# Antibody substitutions against CcmA

The target is the heme ABC exporter ATP-binding protein CcmA from Rickettsiales.

Target sequence: MLTCSNISAVRNKKLLFSGLGFTIFNGSCLFIRGKNGIGKTSLLKIIANLIPKNSGDIFYNSINIKLALREFYQLIFYIGKTDVLDESCTVLKNLEFWGKLYDQEMNIPASIRTFDLEPYIHTKVYKLSQGFKQKVLLSRLLLCSAKIWLLDEPFNSLDYQAKDILVNLIKARCMQRGIVIIVDHDQNIKIENMSEINLQDFCNDQ

Starting antibody Fv, with heavy and light chains each numbered sequentially: VH: DVQLQESGPGLVKPSQSLSLTCTVTGYSLSFIIYLNWIRQFPGNKLEWMGYIRSNGRILYNPSLKSRISITRDTSKNQFFLQLNSVTTEDTATYYCAIEILASQYWGQGTLVTVSA VL: DIVLTQSPTIMSVSPGEKVTLTCSASSSIDSLFLYWYQQKPGSSPKVWIYSAKFLASGVPARFSGSGSGTSYSLTISSMEAEDAASYFCLQTDPFSRTFGGGTKLELK

Predicted structure:
Amino acid sequence: MLTCSNISAVRNKKLLFSGLGFTIFNGSCLFIRGKNGIGKTSLLKIIANLIPKNSGDIFYNSINIKLALREFYQLIFYIGKTDVLDESCTVLKNLEFWGKLYDQEMNIPASIRTFDLEPYIHTKVYKLSQGFKQKVLLSRLLLCSAKIWLLDEPFNSLDYQAKDILVNLIKARCMQRGIVIIVDHDQNIKIENMSEINLQDFCNDQ
Amino acid sequence: DVQLQESGPGLVKPSQSLSLTCTVTGYSLSFIIYLNWIRQFPGNKLEWMGYIRSNGRILYNPSLKSRISITRDTSKNQFFLQLNSVTTEDTATYYCAIEILASQYWGQGTLVTVSA
Amino acid sequence: DIVLTQSPTIMSVSPGEKVTLTCSASSSIDSLFLYWYQQKPGSSPKVWIYSAKFLASGVPARFSGSGSGTSYSLTISSMEAEDAASYFCLQTDPFSRTFGGGTKLELK
Repeated sequence: MLTCSNISAVRNKKLLFSGLGFTIFNGSCLFIRGKNGIGKTSLLKIIANLIPKNSGDIFYNSINIKLALREFYQLIFYIGKTDVLDESCTVLKNLEFWGKLYDQEMNIPASIRTFDLEPYIHTKVYKLSQGFKQKVLLSRLLLCSAKIWLLDEPFNSLDYQAKDILVNLIKARCMQRGIVIIVDHDQNIKIENMSEINLQDFCNDQ
Repeated sequence: DVQLQESGPGLVKPSQSLSLTCTVTGYSLSFIIYLNWIRQFPGNKLEWMGYIRSNGRILYNPSLKSRISITRDTSKNQFFLQLNSVTTEDTATYYCAIEILASQYWGQGTLVTVSA
Repeated sequence: DIVLTQSPTIMSVSPGEKVTLTCSASSSIDSLFLYWYQQKPGSSPKVWIYSAKFLASGVPARFSGSGSGTSYSLTISSMEAEDAASYFCLQTDPFSRTFGGGTKLELK
């Protein structure tokens, strides 16, 4: 289980939120809600240990993550808004790179099939629509072995069918006793055993 | 548990149409990406016949393209094969198969004999 | 379309012998899209090897796969009775799916 205790965050010398606490159990999905600019992305990056928190502690299975960072980094997979695709390479070349990096090459065909990438696997990424690039970025969820998924607005730019595919992957990760944490601001996605927090509840200007 | 069951007539006359149903239990068809039909001839050879995707896109084996139709009904959790203008060379065991993530699930198969 | 040829059609092997099954493609394919299936009598096919070389869950370590381009093989380092089955290669090229003709592996 993952526990956040008394977390606060500052950006540009402004307190975004404070006193944030929650626990998420294995097999569960958590949605972080709130308006844009309130600190949702900052919270997700704090959990991923990509930026410093202002205060508080994060525990995985009762162990403070700062005492076992190497082990924690092997447990998480972070998908942010930043495009990490090599635009000069084909879709397939990008997937081959990620498959090798995560030692999951055997899942490359399944990732292609799952996100309907077949028509463009030999197409260079710079030629793709933003929606298709988002599908390629998300197909990496099949190329990782991480137990904890940290997803920053992963439903944006997806068509209806791709949103359904992503929901199915989240459910599958949870059935395998994983943890999925999603930043989302305007989607009505329903997932069994999901919980929500509204980040505005931890802000001074409610 | 996910299970697939093929059903339909075991005997079809030449020049008629072969129609089969695959019933899926334990998982919603709405979340299954690929819904396949495969057949196995006497003599053990396998032939992939085609698939339908969750988004309705279809791909058929080119050798069957003029005679085959694959459809689905998500409300009944079923998908279907129709093969027109059959001959005795269409006698085979017909399988339905699906993929969920990296796992594949096959039905038990149903023998269809084409004879006068 | 890509044609996969498996030879021989039937192979008889004594317990403990090394077995090599071959799959030849009519044109080059990416090994990522080459699969092997095992089928026992009365059962449907099961995925045995993914992407030319990765064993499916539960497959004994005596099995291995290799190959690239037009030439692929499945090897059993030491034949056991439970390995007697039919073996099929499959290419899953994004725009087609083609099975090989199969090799029936029998125990002498």

Every structure and every effect on binding described here comes from computation, not experiment.

## Round 1: heavy Leu101His

Q: Heavy Leu101, in CDR-H3, rests against target Ala172. How would you characterise the effect of Leu101His on binding?

A: Neutral: predicted binding is essentially unaltered, so the starting design remains the parent sequence. Histidine leans on target Leu142 instead, apparently trading one modest contact for another.

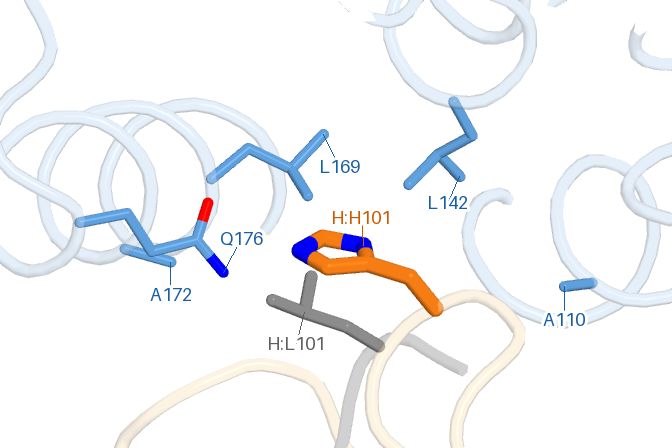
Heavy Leu101His near target Leu142 and Ala172, with the old side chain gray, the new one orange and target residues blue. Here and below, any dashes link polar atoms that lie close in one sampled model; some don't hold up in repeat predictions, and the text doesn't count them.

## Round 2: heavy Arg53Tyr/Glu99Tyr, light Ser51Ile/Pro94Val

Q: Heavy Arg53 pairs with target Asp116 and hydrogen-bonds to the backbone of target Arg113, which forms a salt bridge with heavy Glu99. Light Ser51 grazes target Glu105, Met106 and Pro109, and light Pro94 meets target Glu118. Do these substitutions do anything to binding?

A: Yes, they are predicted to weaken it, and the parent sequence stays. The modelled complex is too uncertain to assign contacts. Removing both salt bridges is a plausible cause, though no substitution is isolated.

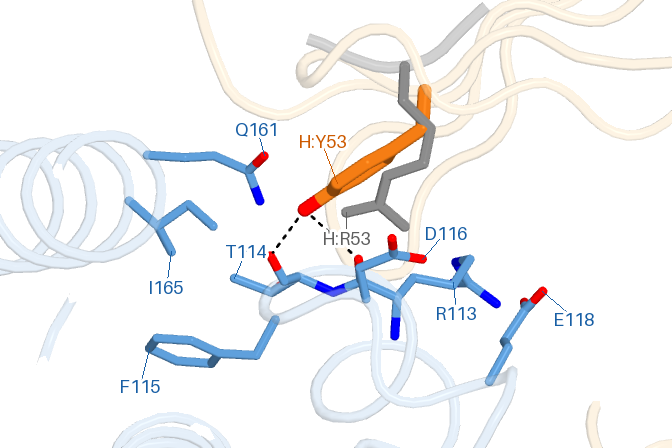
Heavy Arg53Tyr with target Arg113, Asp116 and Glu118.

## Round 3: heavy Tyr34Arg/Asn55Ser, light Phe54Leu

Q: Heavy Tyr34 hydrogen-bonds to target Glu118 and the Arg113 backbone, and heavy Asn55 to target Asp116. Light Phe54 covers target Glu105 and Met106. Do these substitutions make the association less stable?

A: Yes, it is predicted to be far less stable, and they are dropped. No reliable binding arrangement emerges. An arginine beside target Arg113 may be repelled, and leucine may cover Met106 less well.

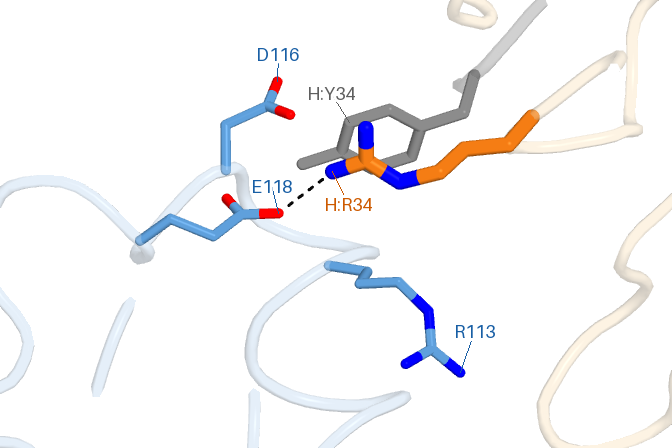
Heavy Tyr34Arg with target Arg113, Asp116 and Glu118.

## Round 4: heavy Asn55Ser

Q: Does Asn55Ser alone, replacing the CDR-H2 residue bonded to target Asp116, damage the interface?

A: No, it is predicted to benefit binding and joins the parent sequence. Serine gives up that bond and settles against target Gln161, perhaps because a smaller side chain lets the loop sit differently. This suggests that the other substitutions drove the loss in round 3.

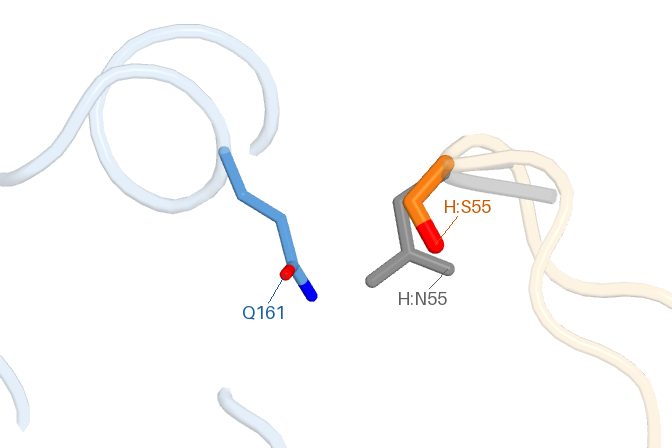
Heavy Asn55Ser beside target Gln161, with the old binder laid onto the new pose.

## Round 5: heavy Ser28Pro/Arg53Leu/Ser54Met

Q: Heavy Ser28 has no lasting target contact, heavy Arg53 now pairs with target Asp116 and Glu118, and heavy Ser54 skims target Asn168. What consequence do these substitutions have?

A: Predicted binding becomes stronger, and all three are kept. Pro28 meets target Met175, Leu53 lies against target Arg113, and Met54 reaches target Leu169. Heavy Phe31 gains contact with target Ala172, and heavy Ser55 bonds to target Asp116 and Gln161.

Nonpolar packing seems to outweigh the loss of Arg53's salt bridges, two heavy Tyr34 hydrogen bonds and the pairing of heavy Glu99 with target Arg113.

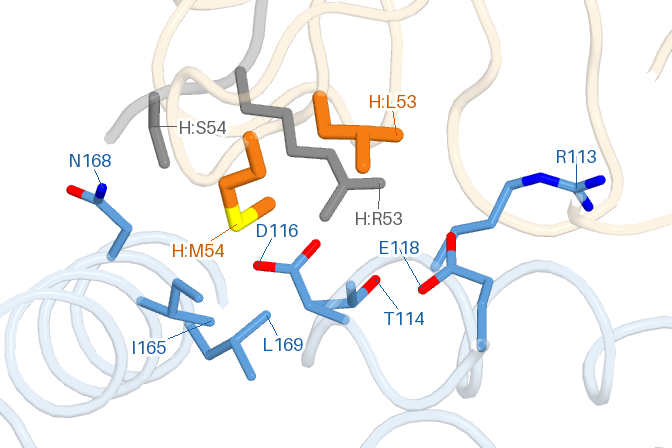
Heavy Arg53Leu/Ser54Met with target Arg113, Asp116, Glu118, Asn168 and Leu169.

## Round 6: heavy Tyr27Phe

Q: Heavy Tyr27, in CDR-H1, presses against target Met175. What is the effect of Tyr27Phe?

A: Strongly unfavourable: predicted binding suffers greatly, so tyrosine stays. Phenylalanine only brushes Met175, although heavy Ser30 and Met54 gain contacts with target Asn168. The hydroxyl may help position the ring, but the contacts do not fully explain so large a loss.

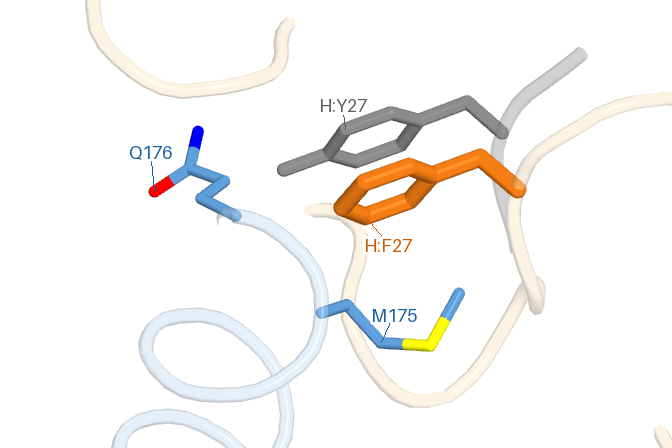
Heavy Tyr27Phe beside target Met175 and Gln176.

## Round 7: heavy Phe31Leu, light Leu32His

Q: Heavy Phe31 spans target Asn168, Lys171, Ala172 and Met175, while light Leu32 contacts target Glu96 and Ile108. Do these substitutions affect binding at all?

A: Not really: the prediction is about the same, and the parent sequence stands. Leu31 keeps its neighbours except Met175, and His32 keeps both of its own. Both sites seem tolerant, unless opposing effects cancel.

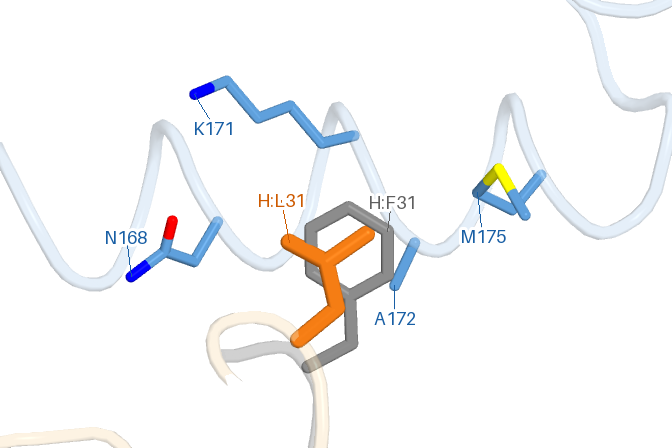
Heavy Phe31Leu with target Asn168, Lys171, Ala172 and Met175.

## Round 8: heavy Phe31Tyr/Arg57Asn/Ala102Pro, light Phe95His

Q: Heavy Phe31 lies along the target helix from Asn168 to Met175, heavy Arg57 touches target Asp116, and the heavy Ala102 backbone bonds to target Asn107. Light Phe95 rests on target Glu118 and Pro119. Do these substitutions destabilise the association?

A: No, the modelled association becomes more stable, and all four carry forward. Tyr31 preserves the ring's contacts and Asn57 hydrogen-bonds to Asp116, while Pro102 loses contact and His95 retains little. Heavy Met54 gains target Ile165, and heavy Leu101 gains target Ala110. The new bond and packing may explain the gain, but the credit cannot be divided.

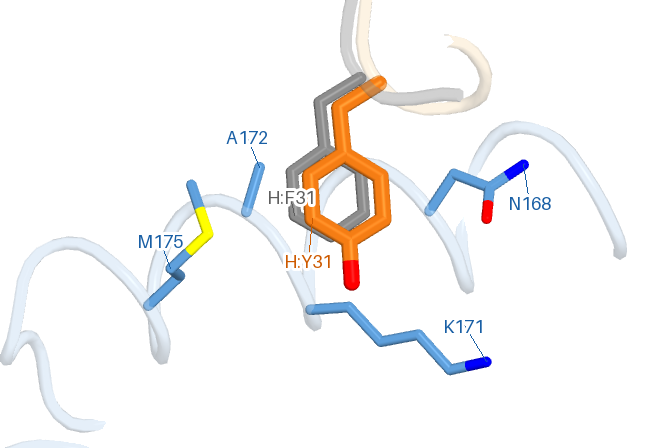
Heavy Phe31Tyr with target Asn168, Lys171, Ala172 and Met175.

## Round 9: heavy Tyr34Ser, light Arg97Trp

Q: Heavy Tyr34 touches and hydrogen-bonds to target Arg113, and light Arg97, in CDR-L3, puts another positive charge nearby. Would these substitutions damage the interface?

A: No, binding is expected to benefit, and both enter the parent sequence. Ser34 makes no lasting contact, but Trp97 lies against Arg113. That arginine regains its salt bridge with heavy Glu99 while losing a bond to the light Thr92 backbone. The pair probably relieves repulsion and gives it an aromatic face, with serine perhaps making room.

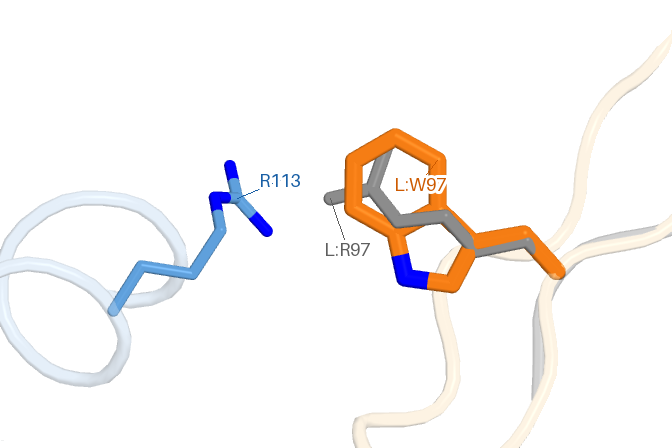
Light Arg97Trp beside target Arg113.

## Round 10: heavy Ser55Met

Q: Heavy Ser55 sits against target Gln161 and Ile165, bonding to Gln161 through its backbone and to target Asp116 through its side chain. What consequence does Ser55Met have?

A: Predicted binding becomes weaker, so serine stays. Methionine keeps the backbone bond and adds packing with target Phe115, but cannot hydrogen-bond to Asp116. Since serine also outperformed asparagine, this site appears to suit a small polar residue.

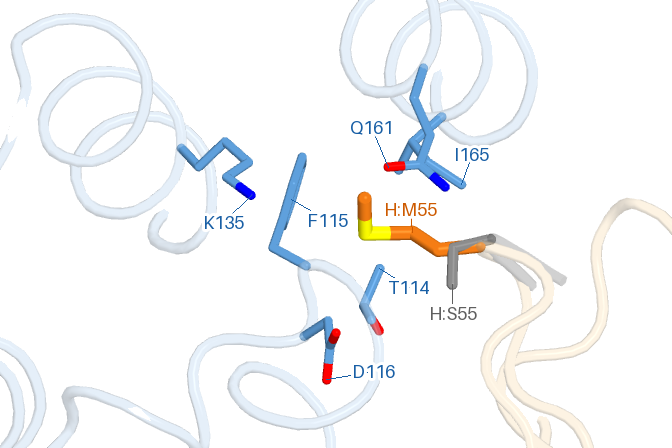
Heavy Ser55Met with target Phe115, Asp116, Gln161 and Ile165.

## Round 11: heavy Tyr31Arg/Met54Trp/Leu101Lys, light Leu32Gly

Q: Heavy Tyr31 covers the target helix around Lys171, heavy Met54 meets target Ile165 and Leu169, and heavy Leu101 meets target Asn107, Ala110 and Leu142. Light Leu32 touches target Glu96 and Ile108. How would you characterise these substitutions?

A: Very unfavourable: predicted binding drops sharply, and none is kept. The complex cannot be modelled with confidence. Positive charges near Lys171 and against nonpolar surface, crowding by tryptophan and packing lost to glycine could all contribute.

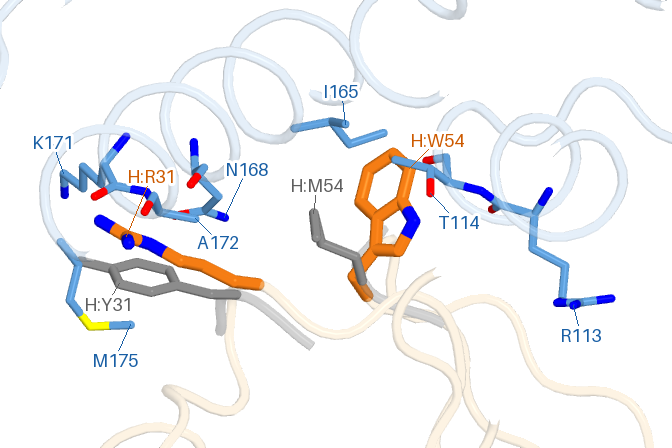
Heavy Met54Trp/Tyr31Arg near target Ile165, Asn168, Lys171 and Met175, with the variant laid onto the earlier design's pose.

## Round 12: heavy Pro28Leu/Ile33Asp/Asn57Arg, light Asp30Gly

Q: Heavy Pro28 contacts target Met175, heavy Ile33 grazes target Ala110, Arg113, Thr114 and Leu142, and heavy Asn57 bonds to target Asp116 and Gln161. Light Asp30 lies near the like-charged target Glu96. Do these substitutions do anything to binding?

A: Yes, they are predicted to weaken it greatly, and the parent sequence stays. Leu28 still meets Met175, Gly30 removes a repulsion, and Arg57 forms salt bridges with target Asp116 and Glu118. However, heavy Ser55 loses both hydrogen bonds, and heavy Tyr27 leaves Met175 to bond with target Gln176. Those losses, and Asp33's charge near Leu142, may outweigh the gains.

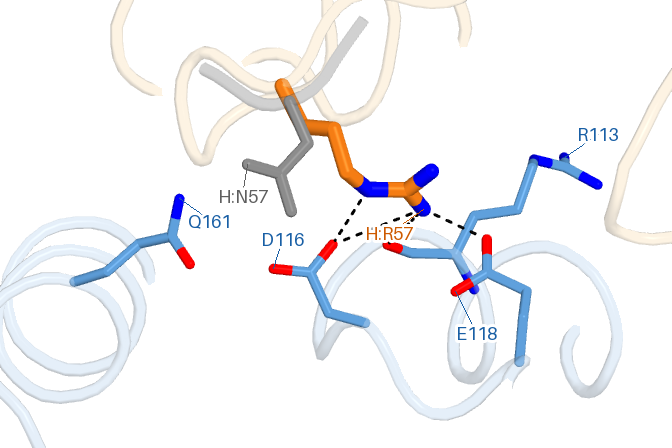
Heavy Asn57Arg with target Asp116, Glu118 and Gln161.

## Round 13: heavy Ser30Lys/Tyr31Phe

Q: The heavy Ser30 backbone bonds to target Asn168, and heavy Tyr31 spans target Asn168 to Met175. Do these substitutions make the association less stable?

A: No, predicted stability is about the same, and the parent sequence is unchanged. Phe31 keeps the same contacts, suggesting that the hydroxyl matters little here. Lys30 loses the bond and approaches target Lys171, apparently at little cost.

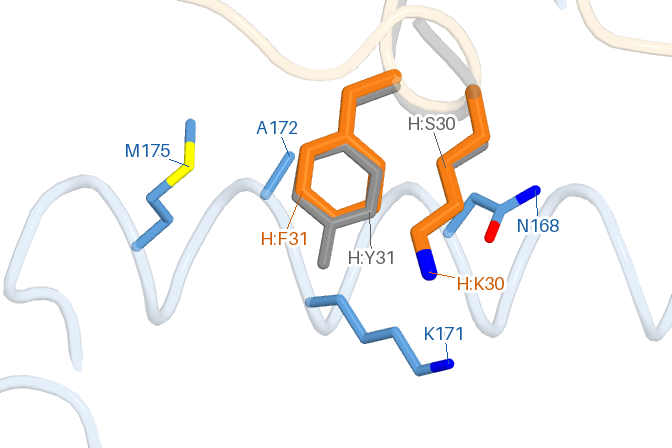
Heavy Tyr31Phe/Ser30Lys with target Asn168, Lys171, Ala172 and Met175.

## Round 14: heavy Ser30Gly/Leu53Asp, light Ser51Asp/Phe54Trp

Q: Heavy Ser30 bonds to target Asn168, and heavy Leu53 lies against target Arg113. Light Ser51 and Phe54 face target Glu105 and Met106. Would these substitutions damage the interface?

A: Yes, predicted binding suffers badly, and they are discarded. No dependable structure results, so the causes are uncertain. Each aspartate may face repulsion, Asp53 from target Asp116 and Asp51 from target Glu105.

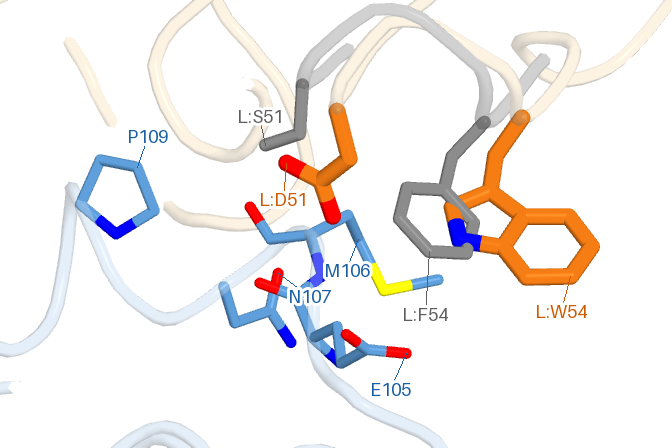
Light Phe54Trp/Ser51Asp near target Glu105, Met106 and Pro109, with the variant laid onto the earlier design's pose.

## The final design

The best design comes from round 9 and carries heavy Ser28Pro/Phe31Tyr/Tyr34Ser/Arg53Leu/Ser54Met/Asn55Ser/Arg57Asn/Ala102Pro and light Phe95His/Arg97Trp. It is predicted to bind far better than the start, with a confidently modelled interface.

Final sequence: VH: DVQLQESGPGLVKPSQSLSLTCTVTGYPLSYIISLNWIRQFPGNKLEWMGYILMSGNILYNPSLKSRISITRDTSKNQFFLQLNSVTTEDTATYYCAIEILPSQYWGQGTLVTVSA VL: DIVLTQSPTIMSVSPGEKVTLTCSASSSIDSLFLYWYQQKPGSSPKVWIYSAKFLASGVPARFSGSGSGTSYSLTISSMEAEDAASYFCLQTDPHSWTFGGGTKLELK

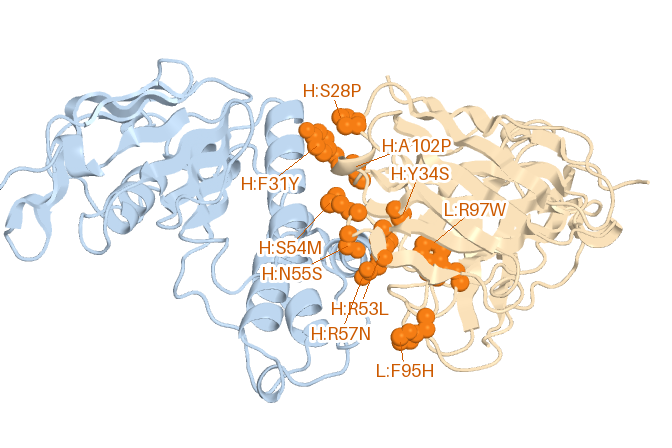
The final complex, with the target pale blue, the binder pale orange and side chains that differ from the start as orange spheres.

## What this target wants

The predictions favour nonpolar coverage of the target helix from Ile165 to Met175, supplied by heavy Tyr27, Pro28, Met54 and a tyrosine or phenylalanine at heavy 31. Around target Arg113, they favour an acid at heavy 99, with packing from heavy Leu53 and light Trp97. Target Asp116 and Gln161 suit small, neutral hydrogen-bonding residues, heavy Ser55 and Asn57. Light Leu32, Phe33, Tyr50 and Phe54 cover the target patch from Met106 to Ile112, though no substitution there was tested alone.

The clearest things to avoid are phenylalanine at heavy 27 and methionine at heavy 55. Combined substitutions also suggest, less firmly, avoiding positive charge beside target Arg113, acids near the target's acidic residues, and charges against its nonpolar surface. New salt bridges or extra contacts do not guarantee stronger predicted binding when existing hydrogen bonds are lost.